Q: Ribonuclease from the green sea turtle, Chelonia mydas, presents a site where lysines and arginines lie among exposed backbone and hydrophobic side chains. How does a nanobody cover such a surface while compensating polar groups for the water they lose?

The target sequence: ETRYEKFLRQHVDYPRTAAPDTRTYCNQMMQRRGMTSPVCKFTNTFVHASAASITTICGPGGAPAGGNLRDSTASFALTTCRLQGGSQRPPCNYNGGTSTQRIRIACDGGLPVHYDRAI

The starting nanobody: EVQLLESGGGEVQPGGSLRLSCAASGFYFSDEQMSWYRQAPGKQREWVSTIDDEGSTRYAESVKGRFTISRDNAKNTLYLQMSSLRAEDTAVYYCATFEYSRTGGIPNNKFYWGQGTLVTVKP

Computed backbone of the complex, before any changes:
């Protein structure tokens, strides 16, 4: 798995997978994308835009933010999933929140390889 | 290939402070959750704190308000600032990471540990 393929697996969901609510979305997607076993990942953000749109941040759609980090000029629809409770032991129960924000990502070879934060 | 090297341990008086460092190499540090664990003599290793790849921090109840985890992705270094130290904080402290990865579509998740650094809080 390349860093770009891992970025797509962990951080890109477009079009947004349908779920009855954000908690259900987070529980399903964290499991489907391989972030719940054997240890629950604490936080993960899904970006609801095409890989092509996100990749523009590594070029004209973004601005340098130190090192290989770039800040998007546009805002993106996001779902951020956060683990409930103090234990990382499965079963993993998540709360989620949605937002529309600019994002900071790392780029390598013109491709997104790391999600850093919403801005 | 993955290496985690802790430093900064030592002896300290109760109420004192120490800062631990963990130098990481052999993986993309910025992409992974980083954790501190500790093991006191005769006890099981216990979780202390985690900072995730999005910068969110969590702490064991026993260290909240006294310890601060941080990371410097440019230097591939994890930190633990310990304050208001107590005798029960005496332990070997370990840096750890858990990598969420796949090989050929099959999960290939891996746990990595450092060798630890000893913190002794004098009675």
């Amino acid at each position: 798995e390349t860093r770009y393929e891992k970025f797509l697996r962990q951080h890109v969901d477009y079009p947004r997978t349908a779920a009855p609510d954000t908690r259900t979305y987070c529980n399903q997607m964290m499991q489907r994308r391989g972030m719940t076993s054997p240890v629950c990942k604490f936080t993960n953000t899904f970006v609801h835009a095409s890989a092509a749109s996100i990749t523009t941040i590594c070029g004209p759609g973004g601005a340098p933010a130190g090192g290989n980090l770039r800040d998007s000029t546009a805002s993106f629809a996001l779902t951020t999933c956060r683990l409930q409770g103090g234990s990382q032991r499965p079963p993993c129960n998540y709360n989620g929140g949605t937002s529309t924000q600019r994002i900071r990502i790392a780029c390598d070879g013109g491709l997104p390889v790391h999600y850093d934060r919403a801005i | 290939e993955v290496q985690l090297l802790e430093s900064g341990g030592g002896e300290v008086q109760p109420g004192g402070s120490l800062r631990l460092s963990c130098a990481a190499s052999g993986f993309y540090f910025s992409d992974e959750q980083m954790s501190w664990y500790r093991q006191a003599p005769g006890k099981q290793r216990e979780w202390v704190s985690t900072i995730d790849d999005e910068g969110s921090t969590r702490y064991a109840e026993s260290v909240k308000g006294r310890f601060t985890i941080s990371r410097d992705n440019a230097k591939n270094t994890l930190y633990l600032q310990m304050s208001s130290l107590r005798a029960e904080d005496t332990a070997v402290y370990y840096c750890a990471t858990f990598e969420y990865s796949r090989t050929g579509g099959i999960p290939n998740n891996k746990f990595y540990w450092g060798q630890g650094t000893l913190v002794t809080v004098k009675p």

A: Replacements in the binder offer clues, though every structure and change in binding here is computed rather than measured. Each trial is compared with the baseline, the best design so far. Numbering is sequential along each chain, not by an antibody scheme.

Q: Trial 1 makes Q to N at position 33, S to G at 56 and F to Y at 111. Q33 contacts target K41 and F42, S56 hydrogen-bonds to target R82, and F111 grazes target V39. Do these replacements gain affinity?

A: No, predicted affinity is about unchanged, so the baseline stays. N33 and G56 lose their predecessors' hydrogen bonds, and Y111 remains peripheral. Those bonds seem dispensable here.

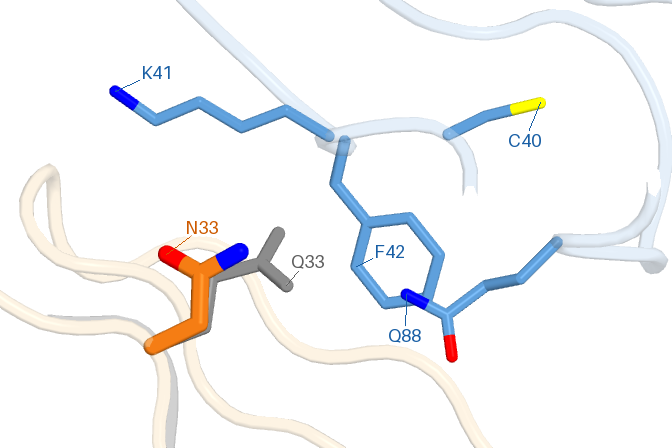
Q to N at position 33 near target K41 and F42, with the old side chain gray, the new one orange and target residues blue. These views use one predicted model apiece and draw its polar contacts as dashes; the text goes by what most predictions agree on, which may be fewer bonds.

Q: Trial 2 makes T to W at position 50 and R to Y at 102. T50 rests on target F42, while R102 contacts target E1, R9 and R32. Is this an improvement?

A: No, a predicted step backward. W50 still meets target F42, and Y102 trades target R32 for G34. Binder Q33, D53 and S56 lose polar contacts, perhaps because added bulk shifts the fit.

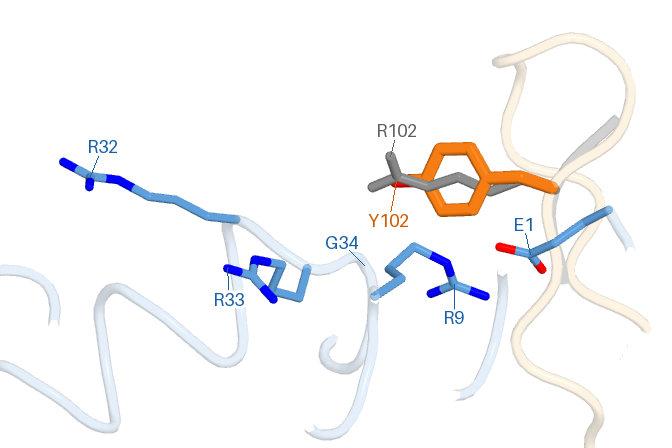
R to Y at position 102, with target E1, R9, R32 and G34.

Q: Trial 3 makes R to N at position 58, in CDR2. The arginine lies against target F42 and L83 and hydrogen-bonds to the target backbone at L83 and G85. Is the variant stronger or weaker?

A: Slightly stronger in the prediction, and it becomes the baseline. N58 keeps only target F42, while binder T50 gains a hydrogen bond to target Q88. Removing a positive charge near target R82 may outweigh the lost bonds.

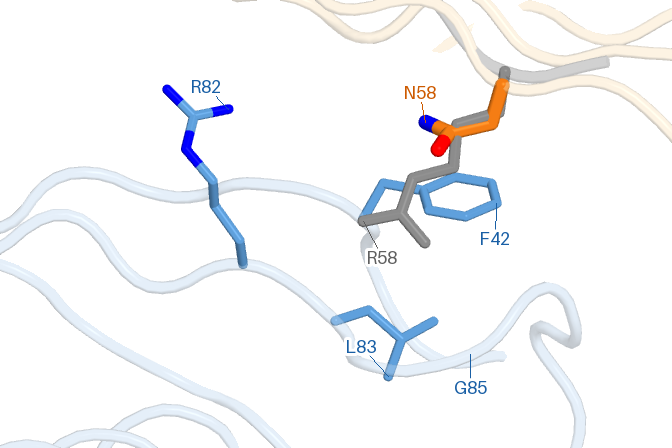
R to N at position 58, with target F42, R82, L83 and G85.

Q: Trial 4 makes N to M at position 58 and Y to W at 100. N58 touches target F42. Y100, in CDR3, lies against target M35, V39 and K41, bonding to the backbone of the latter two. Is the binder less effective?

A: No, it is predicted to be equally effective, and neither is retained. M58 adds target L83 and G86, while W100 keeps the packing but loses the K41 bond. Binder W47 and T50 leave target F42, possibly cancelling any gain.

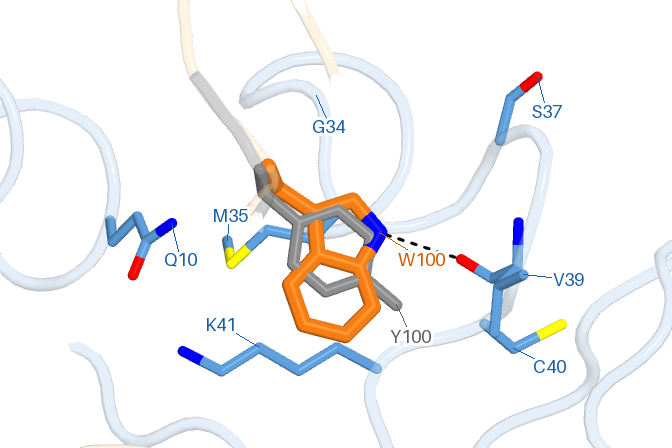
Y to W at position 100, with target M35, V39 and K41.

Q: Trial 5 makes Y to D at position 28, D to G at 53 and N to I at 109. Y28 leans on target R3, D53 salt-bridges target K41, and N109 bonds to target S37's backbone. Keep it or drop it?

A: Drop it; predicted binding suffers. D28 and G53 hardly reach the target, I109 meets target P38, and binder D31 loses its bridge to target R3. Lost charge pairing may contribute, but no single replacement can be blamed.

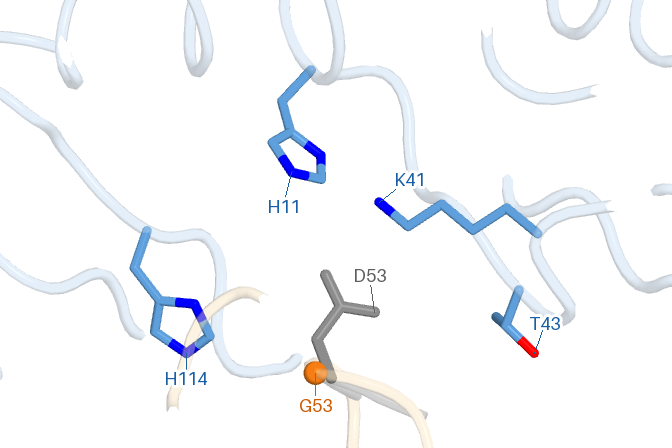
D to G at position 53, with target K41 and H114.

Q: Trial 6 makes Y to Q at position 28 and S to L at 56, whose partners are target R3 and R82 respectively. Does affinity rise?

A: No, predicted affinity falls sharply. Q28 still touches R3, and L56 lies against target T43 and R82 without serine's hydrogen bond. Binder W47 and T50 lose target F42. Leucine may crowd CDR2, or the missing tyrosine ring may matter.

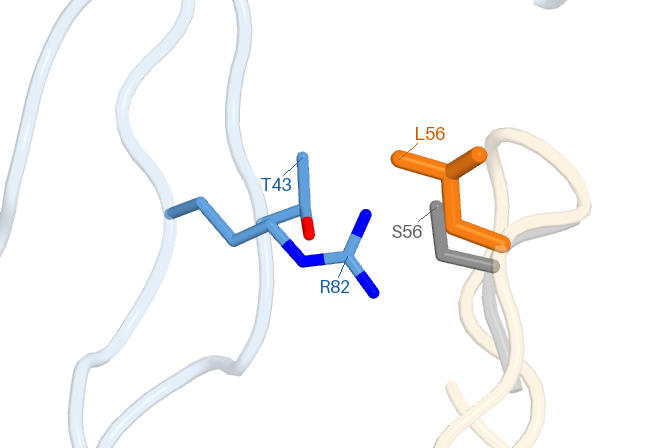
S to L at position 56, with target T43 and R82.

Q: Trial 7 makes Y to W at position 100 alone, changing the ring against target M35, V39 and K41. Does it improve on the baseline?

A: No, it is modelled as on par, so tyrosine stays. W100 adds target C40 but loses the bond to K41's backbone, plausibly an even trade.

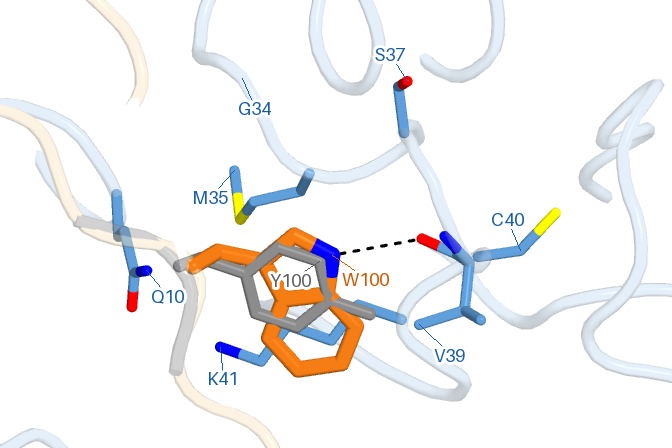
Y to W at position 100, with target M35, V39, C40 and K41.

Q: Trial 8 makes S to H at position 30, E to N at 54 and Y to D at 100. S30's backbone bonds to target H114, E54 to target T45's side chain and backbone, and Y100 covers the target's M35 patch. Stronger or weaker?

A: Far weaker, by prediction. H30 bonds to target H114 and D116, and D100 salt-bridges target R9, but the ring packing is gone and N54 scarcely makes contact. Shorter, neutral asparagine probably cannot replace glutamate at T45, though its effect is not isolated.

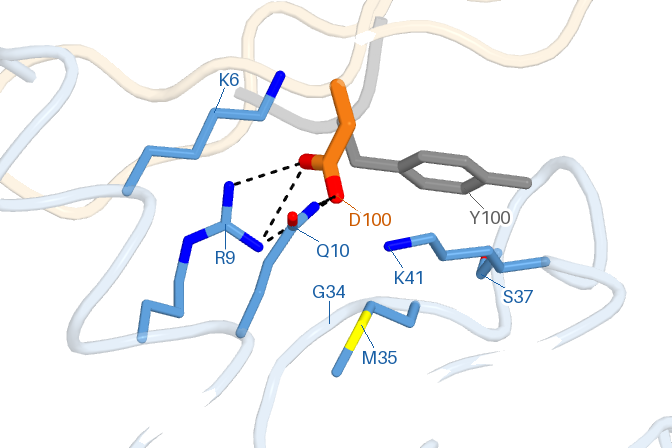
Y to D at position 100, with target K6, R9, Q10 and M35.

Q: Trial 9 makes Q to Y at position 33 and E to L at 54. In this baseline Q33 only brushes the region around target F42, while E54 holds target T45. Do these render the binder less effective?

A: Yes, it is predicted to be far less effective. No reliable bound arrangement emerges, so contacts cannot explain why. Leucine cannot form glutamate's hydrogen bonds, and tyrosine may be too large.

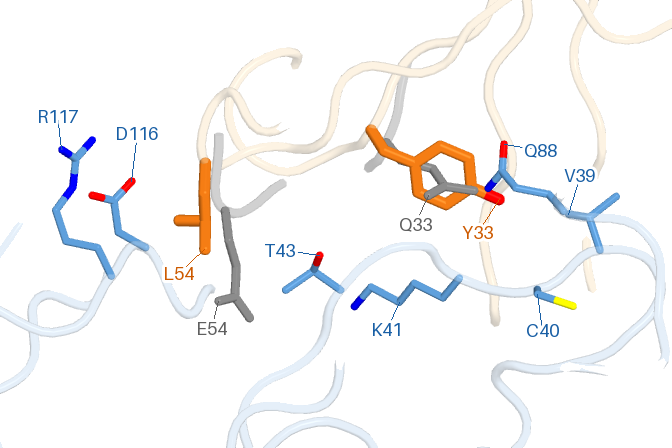
E to L at position 54 and Q to Y at 33, with target K41, T43 and Q88.

Q: Trial 10 makes S to L at position 30, beside target H114, and Y to E at 100, against target M35, V39 and K41. Would you keep it?

A: Either way; predicted binding hardly shifts, and the baseline stands. L30 keeps the backbone bond and adds packing against H114. E100 salt-bridges target R9 and bonds to target Q10. Together these may compensate for the ring.

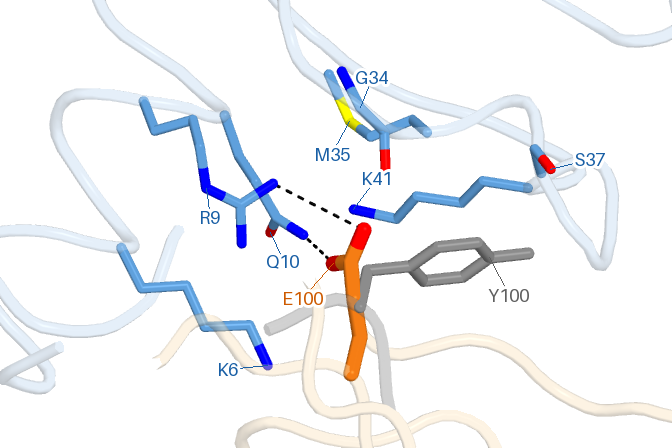
Y to E at position 100, with target K6, R9 and Q10.

Q: Trial 11 makes D to A at position 52 and R to H at 102. D52 touches target F42 and bonds to target T43; R102 contacts target E1, R32 and the like-charged R9. Is there an affinity gain?

A: No, computed affinity is about the same, and neither carries forward. A52 nearly loses contact, while H102 keeps E1 and R9. Reduced repulsion might balance the lost hydrogen bonds.

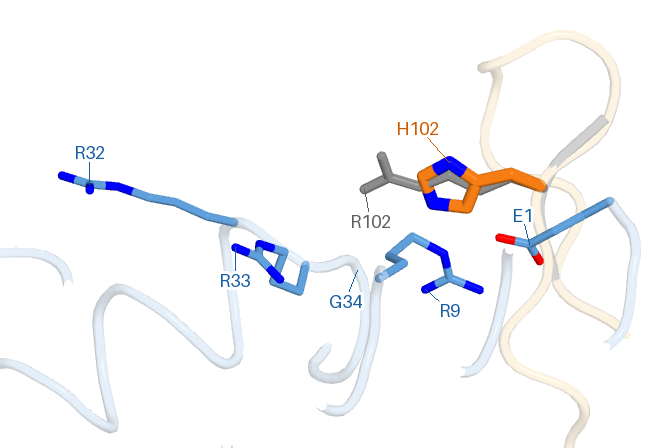
R to H at position 102, with target E1, R9 and R32.

Q: Trial 12 makes Y to E at position 28 and R to Y at 102, which lie against target R3 and R9 respectively. Is that an improvement?

A: No, the prediction is a step backward, although E28 salt-bridges R3 and Y102 rests on target R9 and G34. The contacts offer no clear explanation.

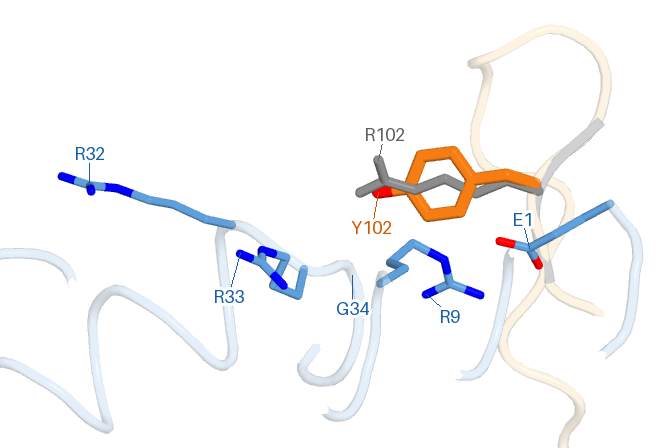
R to Y at position 102, with target E1, R9 and G34.

Q: Trial 13 makes F to V at position 98, Y to W at 100 and R to A at 102. F98 touches target P38, Y100 the target's M35 patch, and R102 target E1, R9 and R32. A stronger binder or a weaker one?

A: A stronger one, as modelled, and all three enter the baseline. V98 makes little contact, W100 covers target M35 and K41, and A102 keeps E1 and R9. Alanine may relieve repulsion without adding bulk. Since tryptophan alone is neutral, the gain probably involves the smaller residues or the combination.

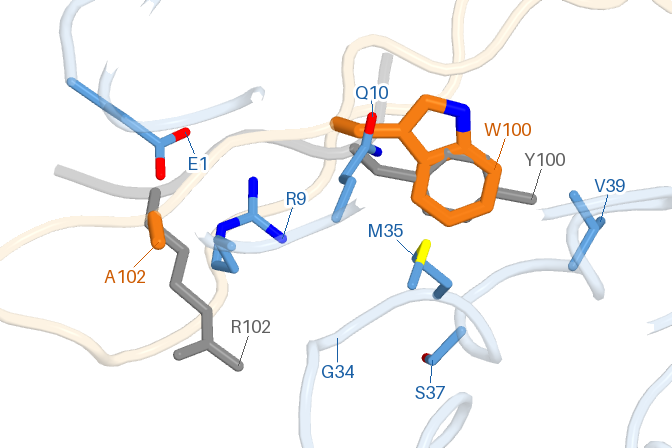
Y to W at position 100 and R to A at 102, with target E1, R9 and M35.

Q: Trial 14 makes Q to L at position 33, N to R at 58 and A to P at 102. Q33 now bonds to the backbone of target C40 and F42, N58 to that of target G85, and A102's backbone to target E1. Is the result less effective?

A: Yes, much less effective in the prediction. L33 loses its bonds, P102 lacks the backbone hydrogen to donate, and R58 regains its original contacts along with its positive charge. Each could contribute.

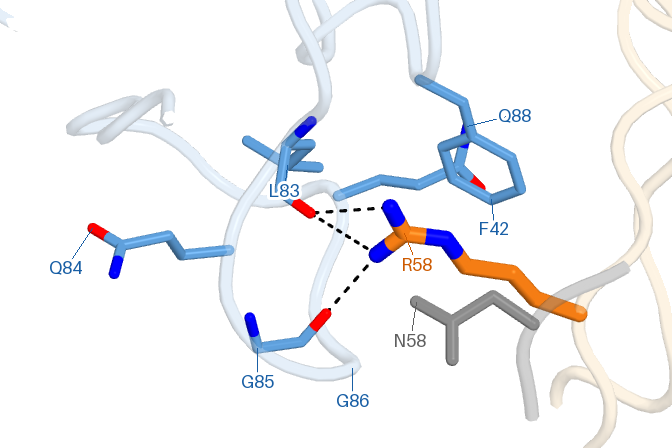
N to R at position 58, with target F42, L83 and G85.

Q: Trial 15 makes T to I at position 57 and N to F at 58. T57 grazes target F42, while N58 contacts target F42 and G85. Keep or drop?

A: Keep it; predicted binding improves slightly, making this the baseline. I57 has no stable contact, F58 lies against target F42 and R82, and binder W47 regains F42. A ring suits both an aromatic neighbour and arginine's flat face, though I57 may help indirectly.

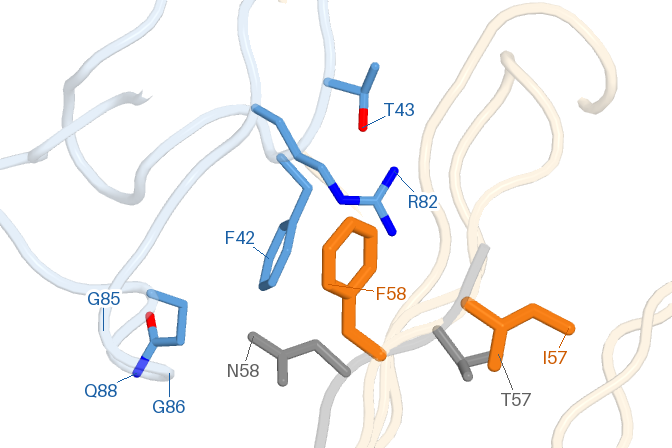
N to F at position 58 and T to I at 57, with target F42 and R82.

Q: Trial 16 makes Y to D at position 28 and P to T at 107, which rest on target R3 and G34 respectively. Does this gain affinity?

A: No, it reduces predicted affinity. D28 salt-bridges R3, but T107 nearly loses G34. The bridge may not repay losing tyrosine's broad face and proline's rigidity.

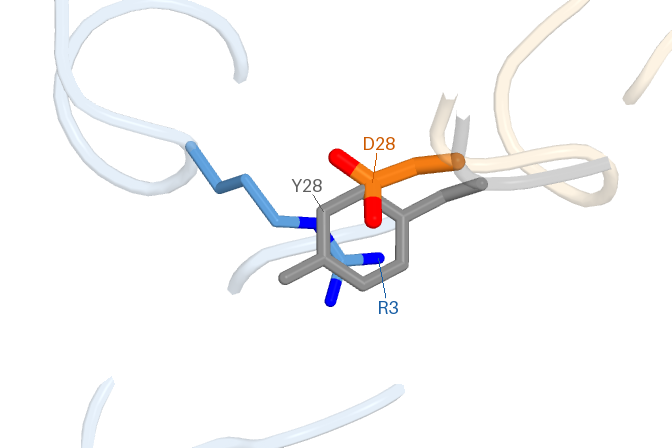
Y to D at position 28, with target R3.

Q: Trial 17 makes S to H at position 101, where serine only skims target E1 and R9. Is it an improvement?

A: No, it is predicted to be on par, so serine stays. H101 settles against E1, but binder W100 loses a backbone bond to target K6, perhaps offsetting that.

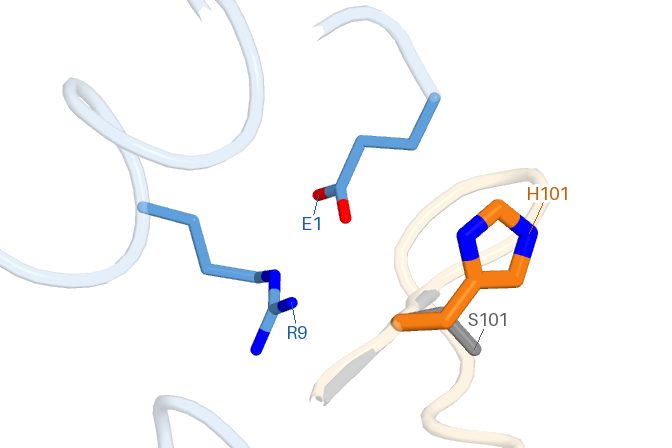
S to H at position 101, with target E1 and R9.

Q: Which design is best overall?

A: The one from trial 15, carrying I57, F58, V98, W100 and A102. It is predicted to bind far better than the start, with a confidently modelled interface.

Its sequence: EVQLLESGGGEVQPGGSLRLSCAASGFYFSDEQMSWYRQAPGKQREWVSTIDDEGSIFYAESVKGRFTISRDNAKNTLYLQMSSLRAEDTAVYYCATVEWSATGGIPNNKFYWGQGTLVTVKP

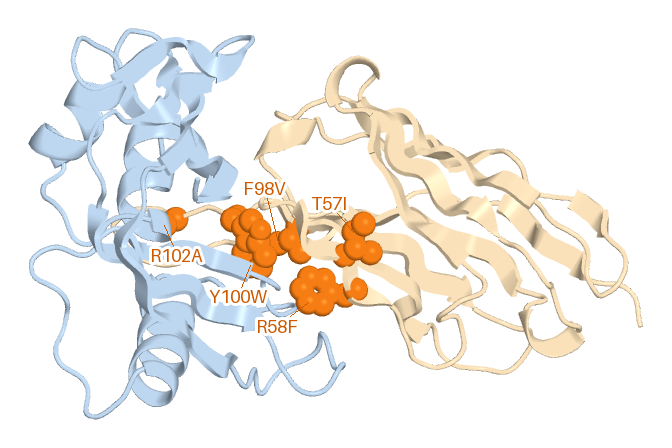
The final complex, with the target pale blue, the binder pale orange and side chains that differ from the start as orange spheres.

Q: What does this target want from a binder?

A: The predictions favor acids at binder positions 31, 32 and 53, facing target R3, K6 and K41, and hydrogen bonding from E54 to target T45 and from Q33 to the target backbone. They favor aromatics at 47 and 58 around target F42, and tyrosine at 28 against target R3. In CDR3, they favor tryptophan at 100 over target M35 and K41, flanked by small residues at 98 and 102, although 100 tolerates alternatives.

They disfavor arginine at 58. With less certainty, because these replacements come in groups, they also disfavor tyrosine at 102, large hydrophobic residues at 33 or 56, losing E54, and trading Y28 for an acid, even when a salt bridge forms.